# Shaping a Minibinder to a Winged Helix-Turn-Helix Protein

An arginine on a target helix, flanked by other basic residues, marked the site chosen for this binder. The target was a winged helix-turn-helix domain-containing protein from Pseudomonadota, and the binder was a 73-residue minibinder.

Target sequence: RARAEAGTEPQAAAPPAPRRAPDERRFAGFRLLPAERRLLDPAGAEVALTPMEFDLLLTLASNPGQVLTRDRLLRLTPGRPADPLDRSVDIRVTRLRRKLEPDPNNPTLIRTVRGQGYLFSPDG

Starting binder: PPYPYYSEEDYREDRRENRRERQEGRRGRLRRRLKFYLYALIELLRKSRNNPRLRRILRRMIRIVRRIIRALQ

A model of the two together, with the target as the first chain:
């Protein structure tokens, strides 16, 4: 079962998915490919992510089971702090949930830890 | 630097994505829910290698769901 799949996508202009990258992360049937900066869904199609969405997901998926504080996650997108109550991370999590969670209103993959931040639970 | 560096276009793209998300209608929500149903069927197919009857049922369901998703485009 560790053997890489041999197929390439015959129809899209996108580059073929690698068989099994050494740094790849798998969760919920998705394949996160950090070196290529790509996310593949369970059907093998690429999931469109903004650069900030990609980096947020990569950070969460690289620290599974760890509560990452909102402050730590805000540091992923250094920019002008226009508001000390900046909610850009929360909005980005909402967008990721819609792309990754069967029910974004009852998430099991990207969980909220009230008053602290977010937690990536790839195995539930 | 060890942290991400984003261009102004990256910030604009992220803001545009917020606008698109707010504009999702009933068809879009249904299409998204059906995509996750499709993913679950695909995962079950992968995990059912020793059950040929179940695999036949799953392949039929996958074909039907793909047709519905295309019709909702």
């Amino acid at each position: 079962r560790a053997r890489a799949e041999a197929g390439t996508e015959p129809q899209a202009a996108a580059p073929p998915a690698p068989r099994r990258a050494p740094d790849e992360r798998r969760f919920a049937g998705f394949r996160l490919l950090p070196a290529e900066r790509r996310l593949l869904d369970p059907a093998g199609a690429e999931v469109a992510l903004t650069p900030m969405e990609f980096d947020l997901l990569l950070t969460l998926a690289s620290n599974p089971g760890q509560v990452l504080t909102r402050d730590r996650l805000l540091r992923l997108t250094p920019g002008r702090p226009a508001d000390p109550l900046d909610r850009s991370v929360d909005i980005r999590v909402t967008r990721l949930r819609r792309k990754l969670e069967p029910d974004p209103n009852n998430p099991t993959l990207i969980r909220t830890v009230r008053g602290q931040g977010y937690l990536f639970s790839p195995d539930g | 630097p060890p942290y991400p560096y984003y261009s102004e276009e990256d910030y604009r793209e992220d803001r545009r994505e917020n606008r698109r998300e707010r504009q999702e209608g009933r068809r879009g929500r249904l299409r998204r829910r059906l995509k996750f149903y499709l993913y679950a069927l695909i995962e079950l197919l992968r995990k059912s290698r020793n059950n040929p009857r179940l695999r036949r049922i799953l392949r039929r369901m996958i074909r039907i769901v793909r047709r519905i998703i295309r019709a909702l485009q």

The structures and binding effects described here, however plausible, were computed and not measured.

The binder's first helix lay across that arginine, R95, and the nearby target residues T50, M52, R92, R98 and K99. Its second helix met the target's K99–P102 stretch and a patch formed by F30 and D41–A43. Each variant carried two swaps in the binder and was compared with the parent, the best design up to that point.

## 1. N18Q and F36K

In the binder's first helix, N18 hydrogen-bonded to target R95. In the second, F36 rested against target K99 through P102. Bearing the N18Q and F36K swaps, the binder was predicted to bind much less strongly.

Q18 kept the hydrogen bond and reached target I91, while K36 hydrogen-bonded to the backbone of target R98 and E101. These bonds probably could not replace the surface buried by the ring, although the longer glutamine may also have contributed.

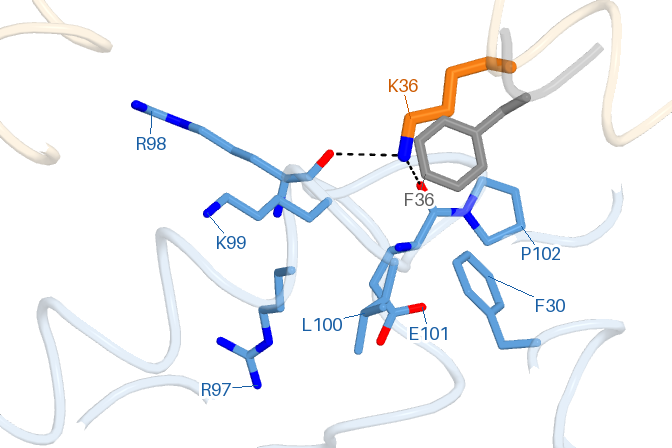
F36K beside target K99–P102, with the old side chain gray, the new one orange and target residues blue. Only one of the repeated predictions is pictured each time, with dashes for its possible hydrogen bonds; the discussion ignores those that don't recur across predictions.

## 2. D10S and D14S

Binder D10 lay against target P51. D14 hydrogen-bonded to target T50, touched M52 and formed salt bridges with R92 and R95. The D10S/D14S variant showed sharply reduced binding in the prediction.

It could not be placed reliably on the target, so its contacts were unknown. Serine is short and uncharged, and losing the carboxylate between the arginines seemed the likelier cause.

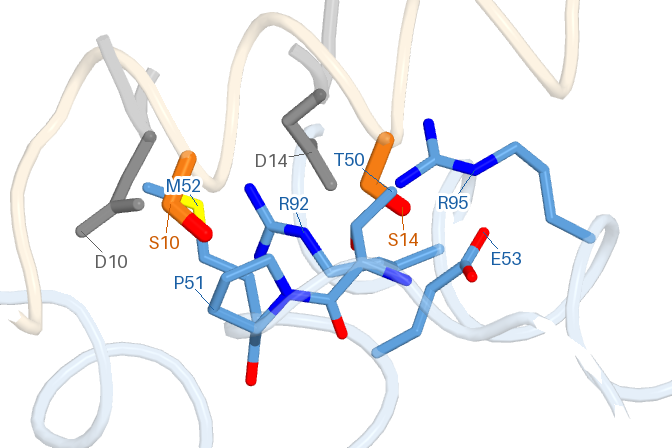
D14S and D10S near target T50, P51, R92 and R95, with the variant laid onto the parent's pose.

## 3. N18F and F36H

These swaps replaced the binder's amide at target R95 and its phenyl ring along target K99–P102. Put simply, N18F with F36H was expected to make the binder stick far less tightly.

F18 touched target I91 but could not hydrogen-bond to R95. H36 lay along target L100–P102 and bonded to the E101 backbone, yet missed K99. A nonpolar group at a polar spot and a polar ring at a packing spot could each have been costly.

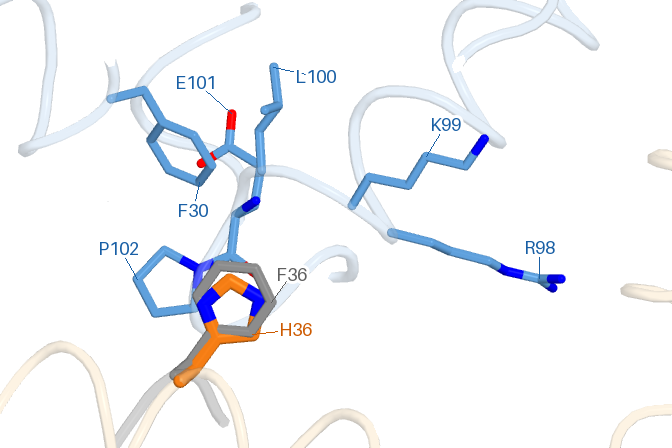
F36H beside target K99, L100, E101 and P102.

## 4. P4W and F36V

P4, in the binder's opening loop, only grazed target D55, L76 and P78, whereas F36 covered target K99–P102. In the predictions, P4W with F36V appeared to compromise binding severely.

W4 merely brushed target P78. V36 touched the same residues as phenylalanine, but binder I42 lost target A43 and binder E21 lost a backbone hydrogen bond to R98. The smaller valine may have filled the space poorly and let the helices shift.

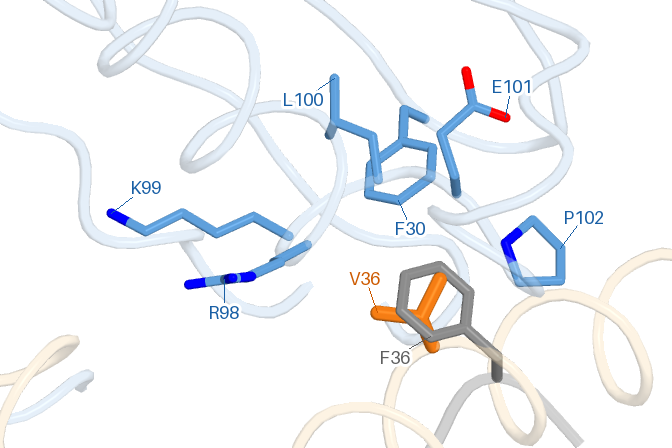
F36V against target K99–P102.

## 5. R15E and N18D

R15, in the binder's first helix, had no lasting partner, and N18 hydrogen-bonded to target R95. Bearing R15E and N18D, the binder was predicted to bind more strongly.

E15 formed a salt bridge with target R80, and D18 formed one with R95. Both swaps made the helix more negative opposite a basic surface, which plausibly explained their joint gain. This variant became the parent.

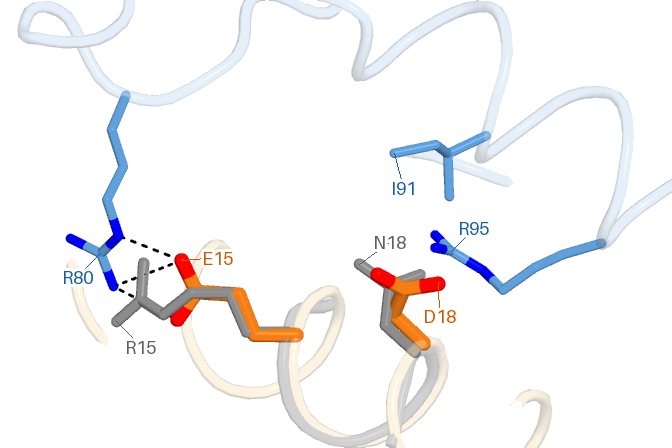
N18D and R15E with target R80, I91 and R95.

## 6. D18T and E21Q

Binder D18 paired with the charge of target R95. E21, further along the helix, lay against R95 and R98 and formed a salt bridge with the latter. The D18T/E21Q variant showed improved binding in the prediction.

T18 hydrogen-bonded to R95. Q21 kept the packing and made hydrogen bonds with R98 and the R95 backbone. Unlike a carboxylate, an amide can donate to a backbone carbonyl, so a better fit may have outweighed the lost charges. Both swaps joined R15E in the new parent.

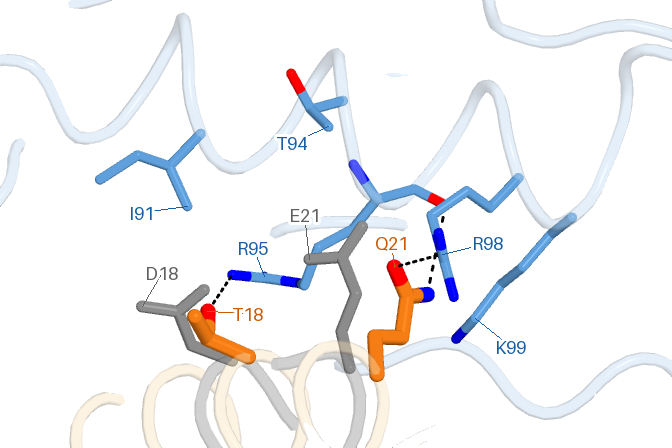
E21Q and D18T beside target R95 and R98.

## 7. Y5D and D14Y

Y5, in the binder's opening loop, made no persistent contact, while D14 engaged target T50, M52, R92 and R95. Put simply, Y5D with D14Y was expected to loosen the binder's grip greatly.

The binder shifted. Y14 lay against target I91 and T94, and binder Y6 lost its hydrogen bond to target D55. D5 gained a salt bridge with target R80, but binder E8 lost its own. As with serine, removing D14 appeared to unseat the helix.

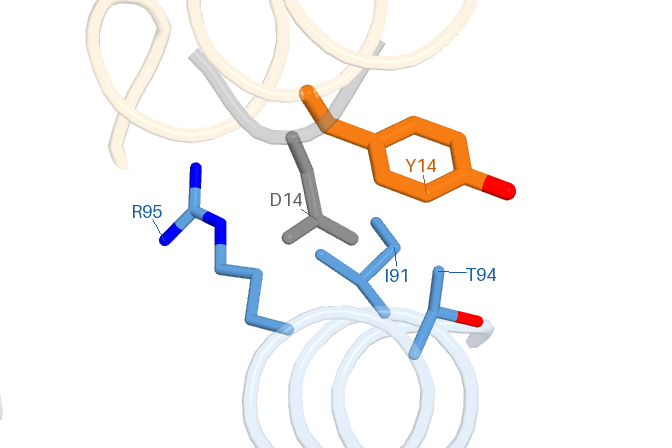
D14Y near target I91, T94 and R95, with the parent laid onto the new pose.

## 8. F36I and E43S

In the binder's second helix, F36 spanned target K99–P102, and E43 lightly brushed target G29 and P42. According to the calculations, F36I with E43S appeared to weaken binding greatly.

I36 reached only target P102, and S43 had no regular partner. Isoleucine is hydrophobic but branched, so its smaller footprint suggested that shape mattered as well as hydrophobicity.

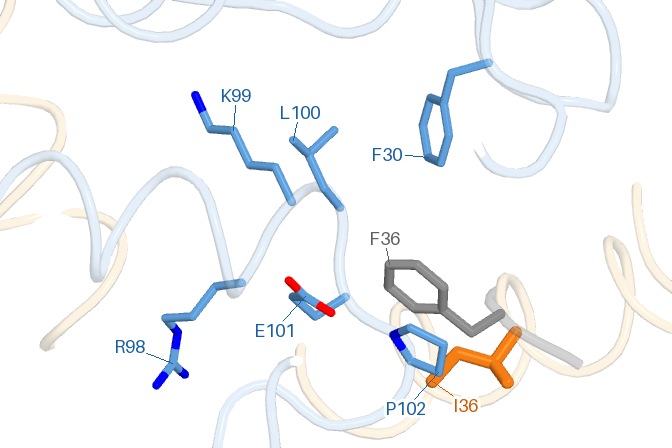
F36I beside target K99–P102.

## 9. E8G and E24H

Binder E8, early in the first helix, formed a salt bridge with target R80. E24, in the loop after that helix, formed one with target R98. Bearing E8G and E24H, the binder was predicted to bind less strongly.

Neither replacement maintained contact with the target. Besides removing a charge pair, glycine may have made the start of the helix less stable, though the two swaps could not be separated.

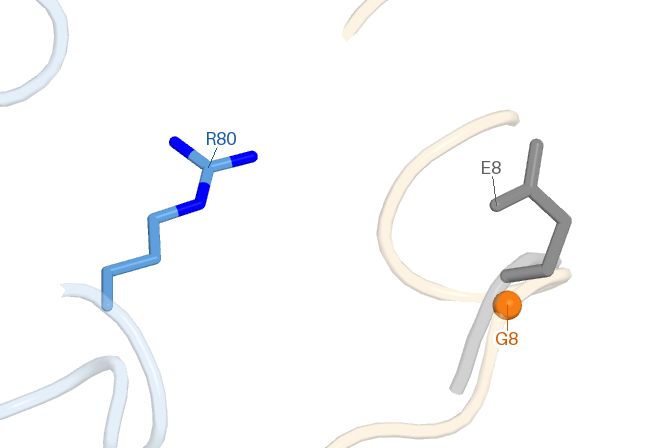
E8G near target R80.

## 10. F36W and I42M

Binder F36 lay along target K99–P102, and I42, further down the same helix, touched target P42 and A43. The F36W/I42M variant showed reduced binding in the prediction.

W36 reached target F30 but gave up K99, and binder Y39 lost its own contact with F30. M42 retained only target A43. The larger ring may have displaced its neighbor instead of adding useful surface.

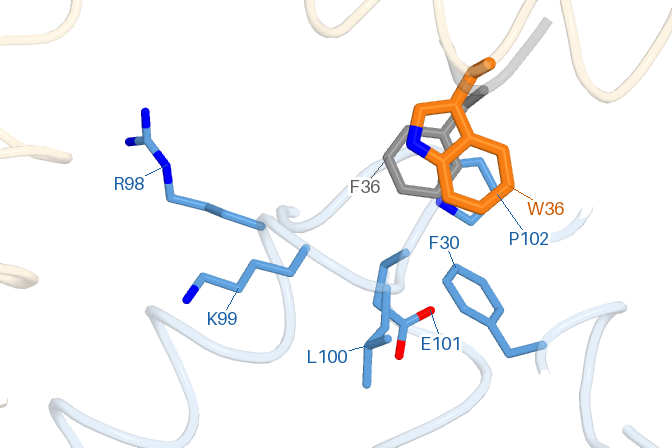
F36W among target F30 and K99–P102.

## 11. D10Y and F36Y

Binder D10 sat against target P51, and F36 against target K99–P102. Put simply, D10Y with F36Y was expected to make the binder stick far less tightly.

Y10 still touched P51. Y36 hydrogen-bonded to the backbone of target L100 and E101 but packed only against E101 and P102. Binder Y39 and I42 also lost target F30 and P42, respectively. Satisfying the hydroxyl may have pulled the ring out of place, and losing the charge at position 10 may have added to the cost.

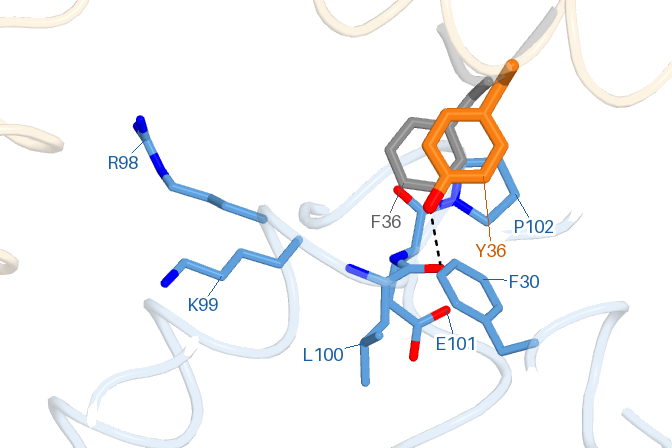
F36Y beside target L100, E101 and P102.

## 12. E24Q and F36M

Binder E24 paired with target R98, while F36 covered target K99–P102. In the predictions, E24Q with F36M appeared to compromise binding.

Q24 only skimmed R98. M36 kept target L100–P102 but missed K99. Flexible methionine probably made an imperfect substitute for a flat, rigid ring.

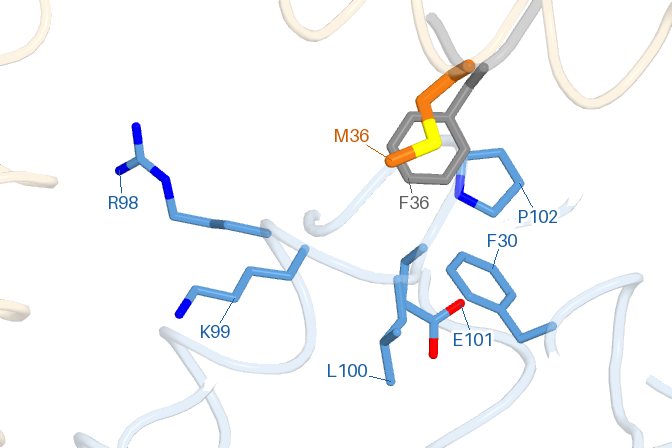
F36M along target K99–P102.

## 13. Q21Y and R32D

Binder Q21 hydrogen-bonded to target R95 and R98. R32, in the second helix, leaned against R98 despite their like charges. Bearing Q21Y and R32D, the binder was predicted to bind much less strongly.

D32 gained a salt bridge with R98. Y21 lay against target T94, R95 and R98 without the glutamine's hydrogen bonds, and binder E17 lost its salt bridge with target K99. Those losses seemed to outweigh the new charge pair.

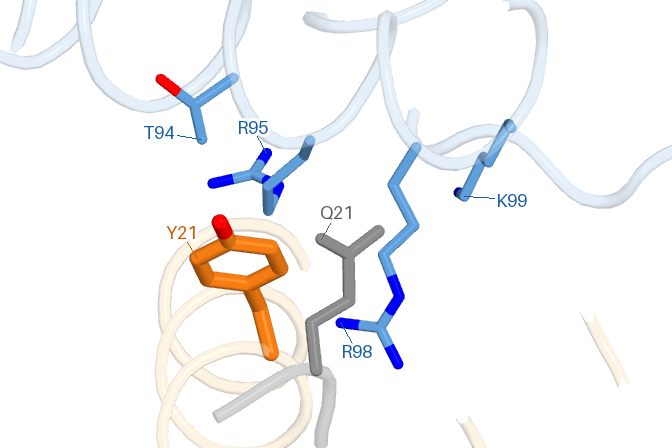
Q21Y beside target T94, R95, R98 and K99.

## 14. T18V and E24Y

Binder T18 hydrogen-bonded to target R95, and E24 formed a salt bridge with target R98. The T18V/E24Y variant showed reduced binding in the prediction.

V18 still touched R95, but Y24 found no stable partner, and binder D14 lost a backbone hydrogen bond with R95. Valine resembles threonine in shape, so the missing hydroxyl was a plausible cause.

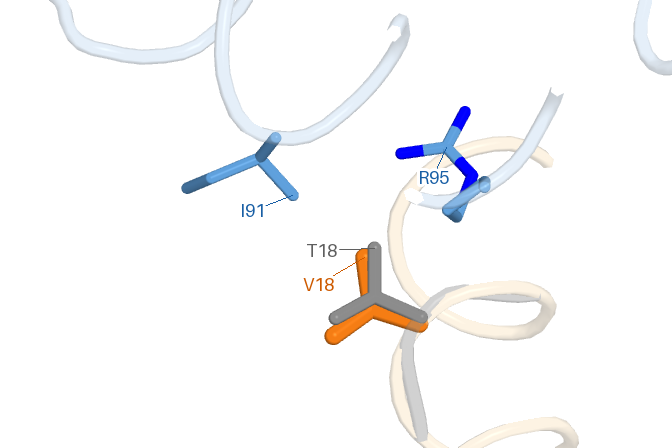
T18V near target I91 and R95.

## 15. E13F and E17H

Binder E13 and E17, a helical turn apart, both touched target T50. E17 also lay against target R95 and formed a salt bridge with K99. Put simply, E13F with E17H was expected to loosen binding greatly.

The binder adopted a different pose, with F13 against target I91 and R95 and H17 scarcely reaching R98. Replacing acids with rings probably spoiled both the charge match and the fit of the helix.

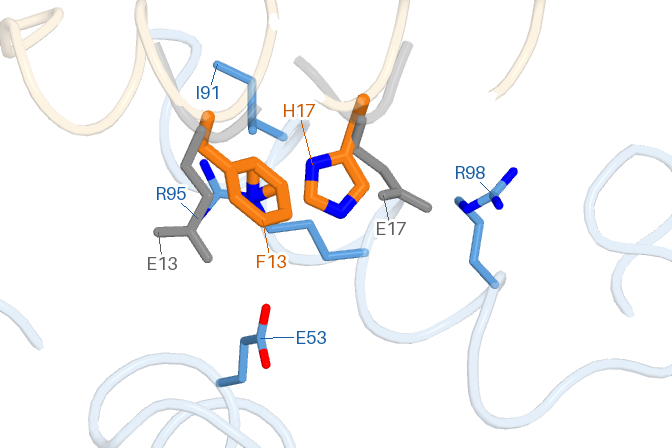
E17H and E13F near target I91, R95 and R98, with the parent laid onto the new pose.

## 16. S7A and E24V

S7, in the binder's opening loop, had no consistent contact, and E24 paired with target R98. According to the calculations, S7A with E24V appeared to be roughly neutral, and the parent was retained.

Neither new residue engaged the target, while binder R32 left the R98 side chain and hydrogen-bonded to the target backbone. The E24 salt bridge thus seemed dispensable, which pointed toward E8G, F36M and T18V as the costlier swaps in the earlier pairs.

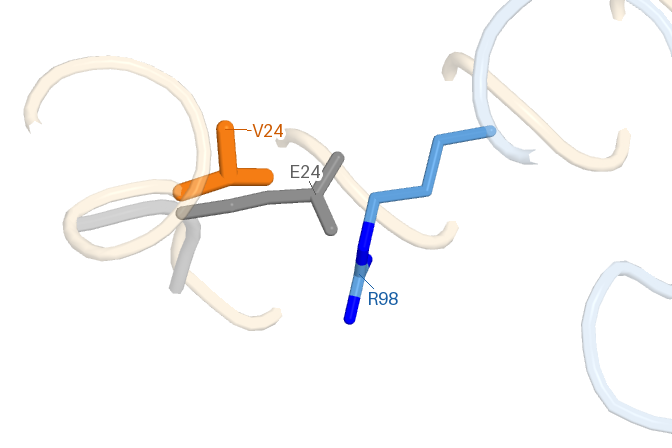
E24V near target R98.

## 17. E13A and R46E

Binder E13 touched target T50, and R46, in the second helix, hydrogen-bonded to the backbone of target P42. Bearing E13A and R46E, the binder was predicted to bind with about the same strength, and the parent again stayed.

A13 just grazed T50, and E46 made no lasting contact. Both original contacts therefore seemed peripheral. The disruption by E13F/E17H more likely came from losing E17 or adding bulk than from losing E13.

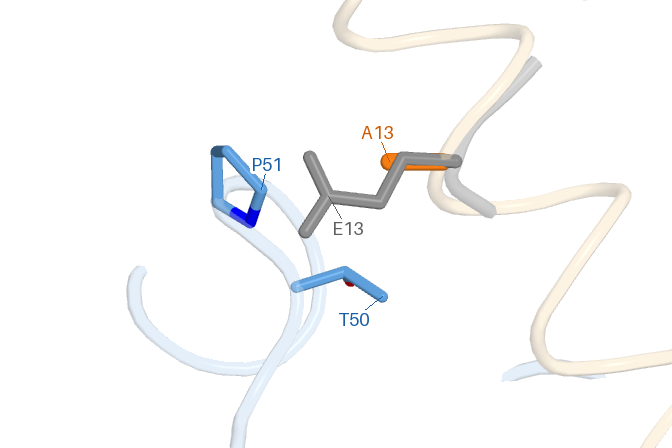
E13A beside target T50 and P51.

## What the target wants

The best design was variant 6, which differed from the start by R15E, N18T and E21Q. It was predicted to bind far better than the starting binder, with a confidently modelled interface.

Final binder: PPYPYYSEEDYREDERETRRQRQEGRRGRLRRRLKFYLYALIELLRKSRNNPRLRRILRRMIRIVRRIIRALQ

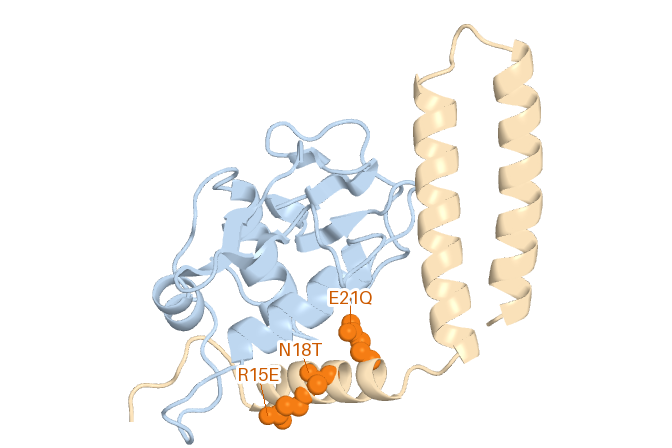
The final complex, with the target pale blue, the binder pale orange and the side chains changed from the start as orange spheres.

Because the swaps came in pairs, each position's role remained an inference. Along the first helix, the predictions favored acids facing the target's basic residues: D14 at R92 and R95, E17 at K99, and E8 and E15 at R80. At positions 18 and 21, they favored neutral hydrogen-bonding side chains, threonine and glutamine, against target R95 and R98.

On the second helix, they favored phenylalanine at position 36, against target K99–P102. Every variant that replaced it fared worse, whether the substitute was smaller, larger or more polar. Binder Y6, Y11 and Y39 provided further packing but were never swapped.

Binder positions 7, 13, 24 and 46 tolerated the swaps in the neutral variants. The predictions argued against removing D14, replacing F36, or putting aromatic rings at positions 14, 17, 18 and 21, where this target seemed to prefer well-fitted polar side chains.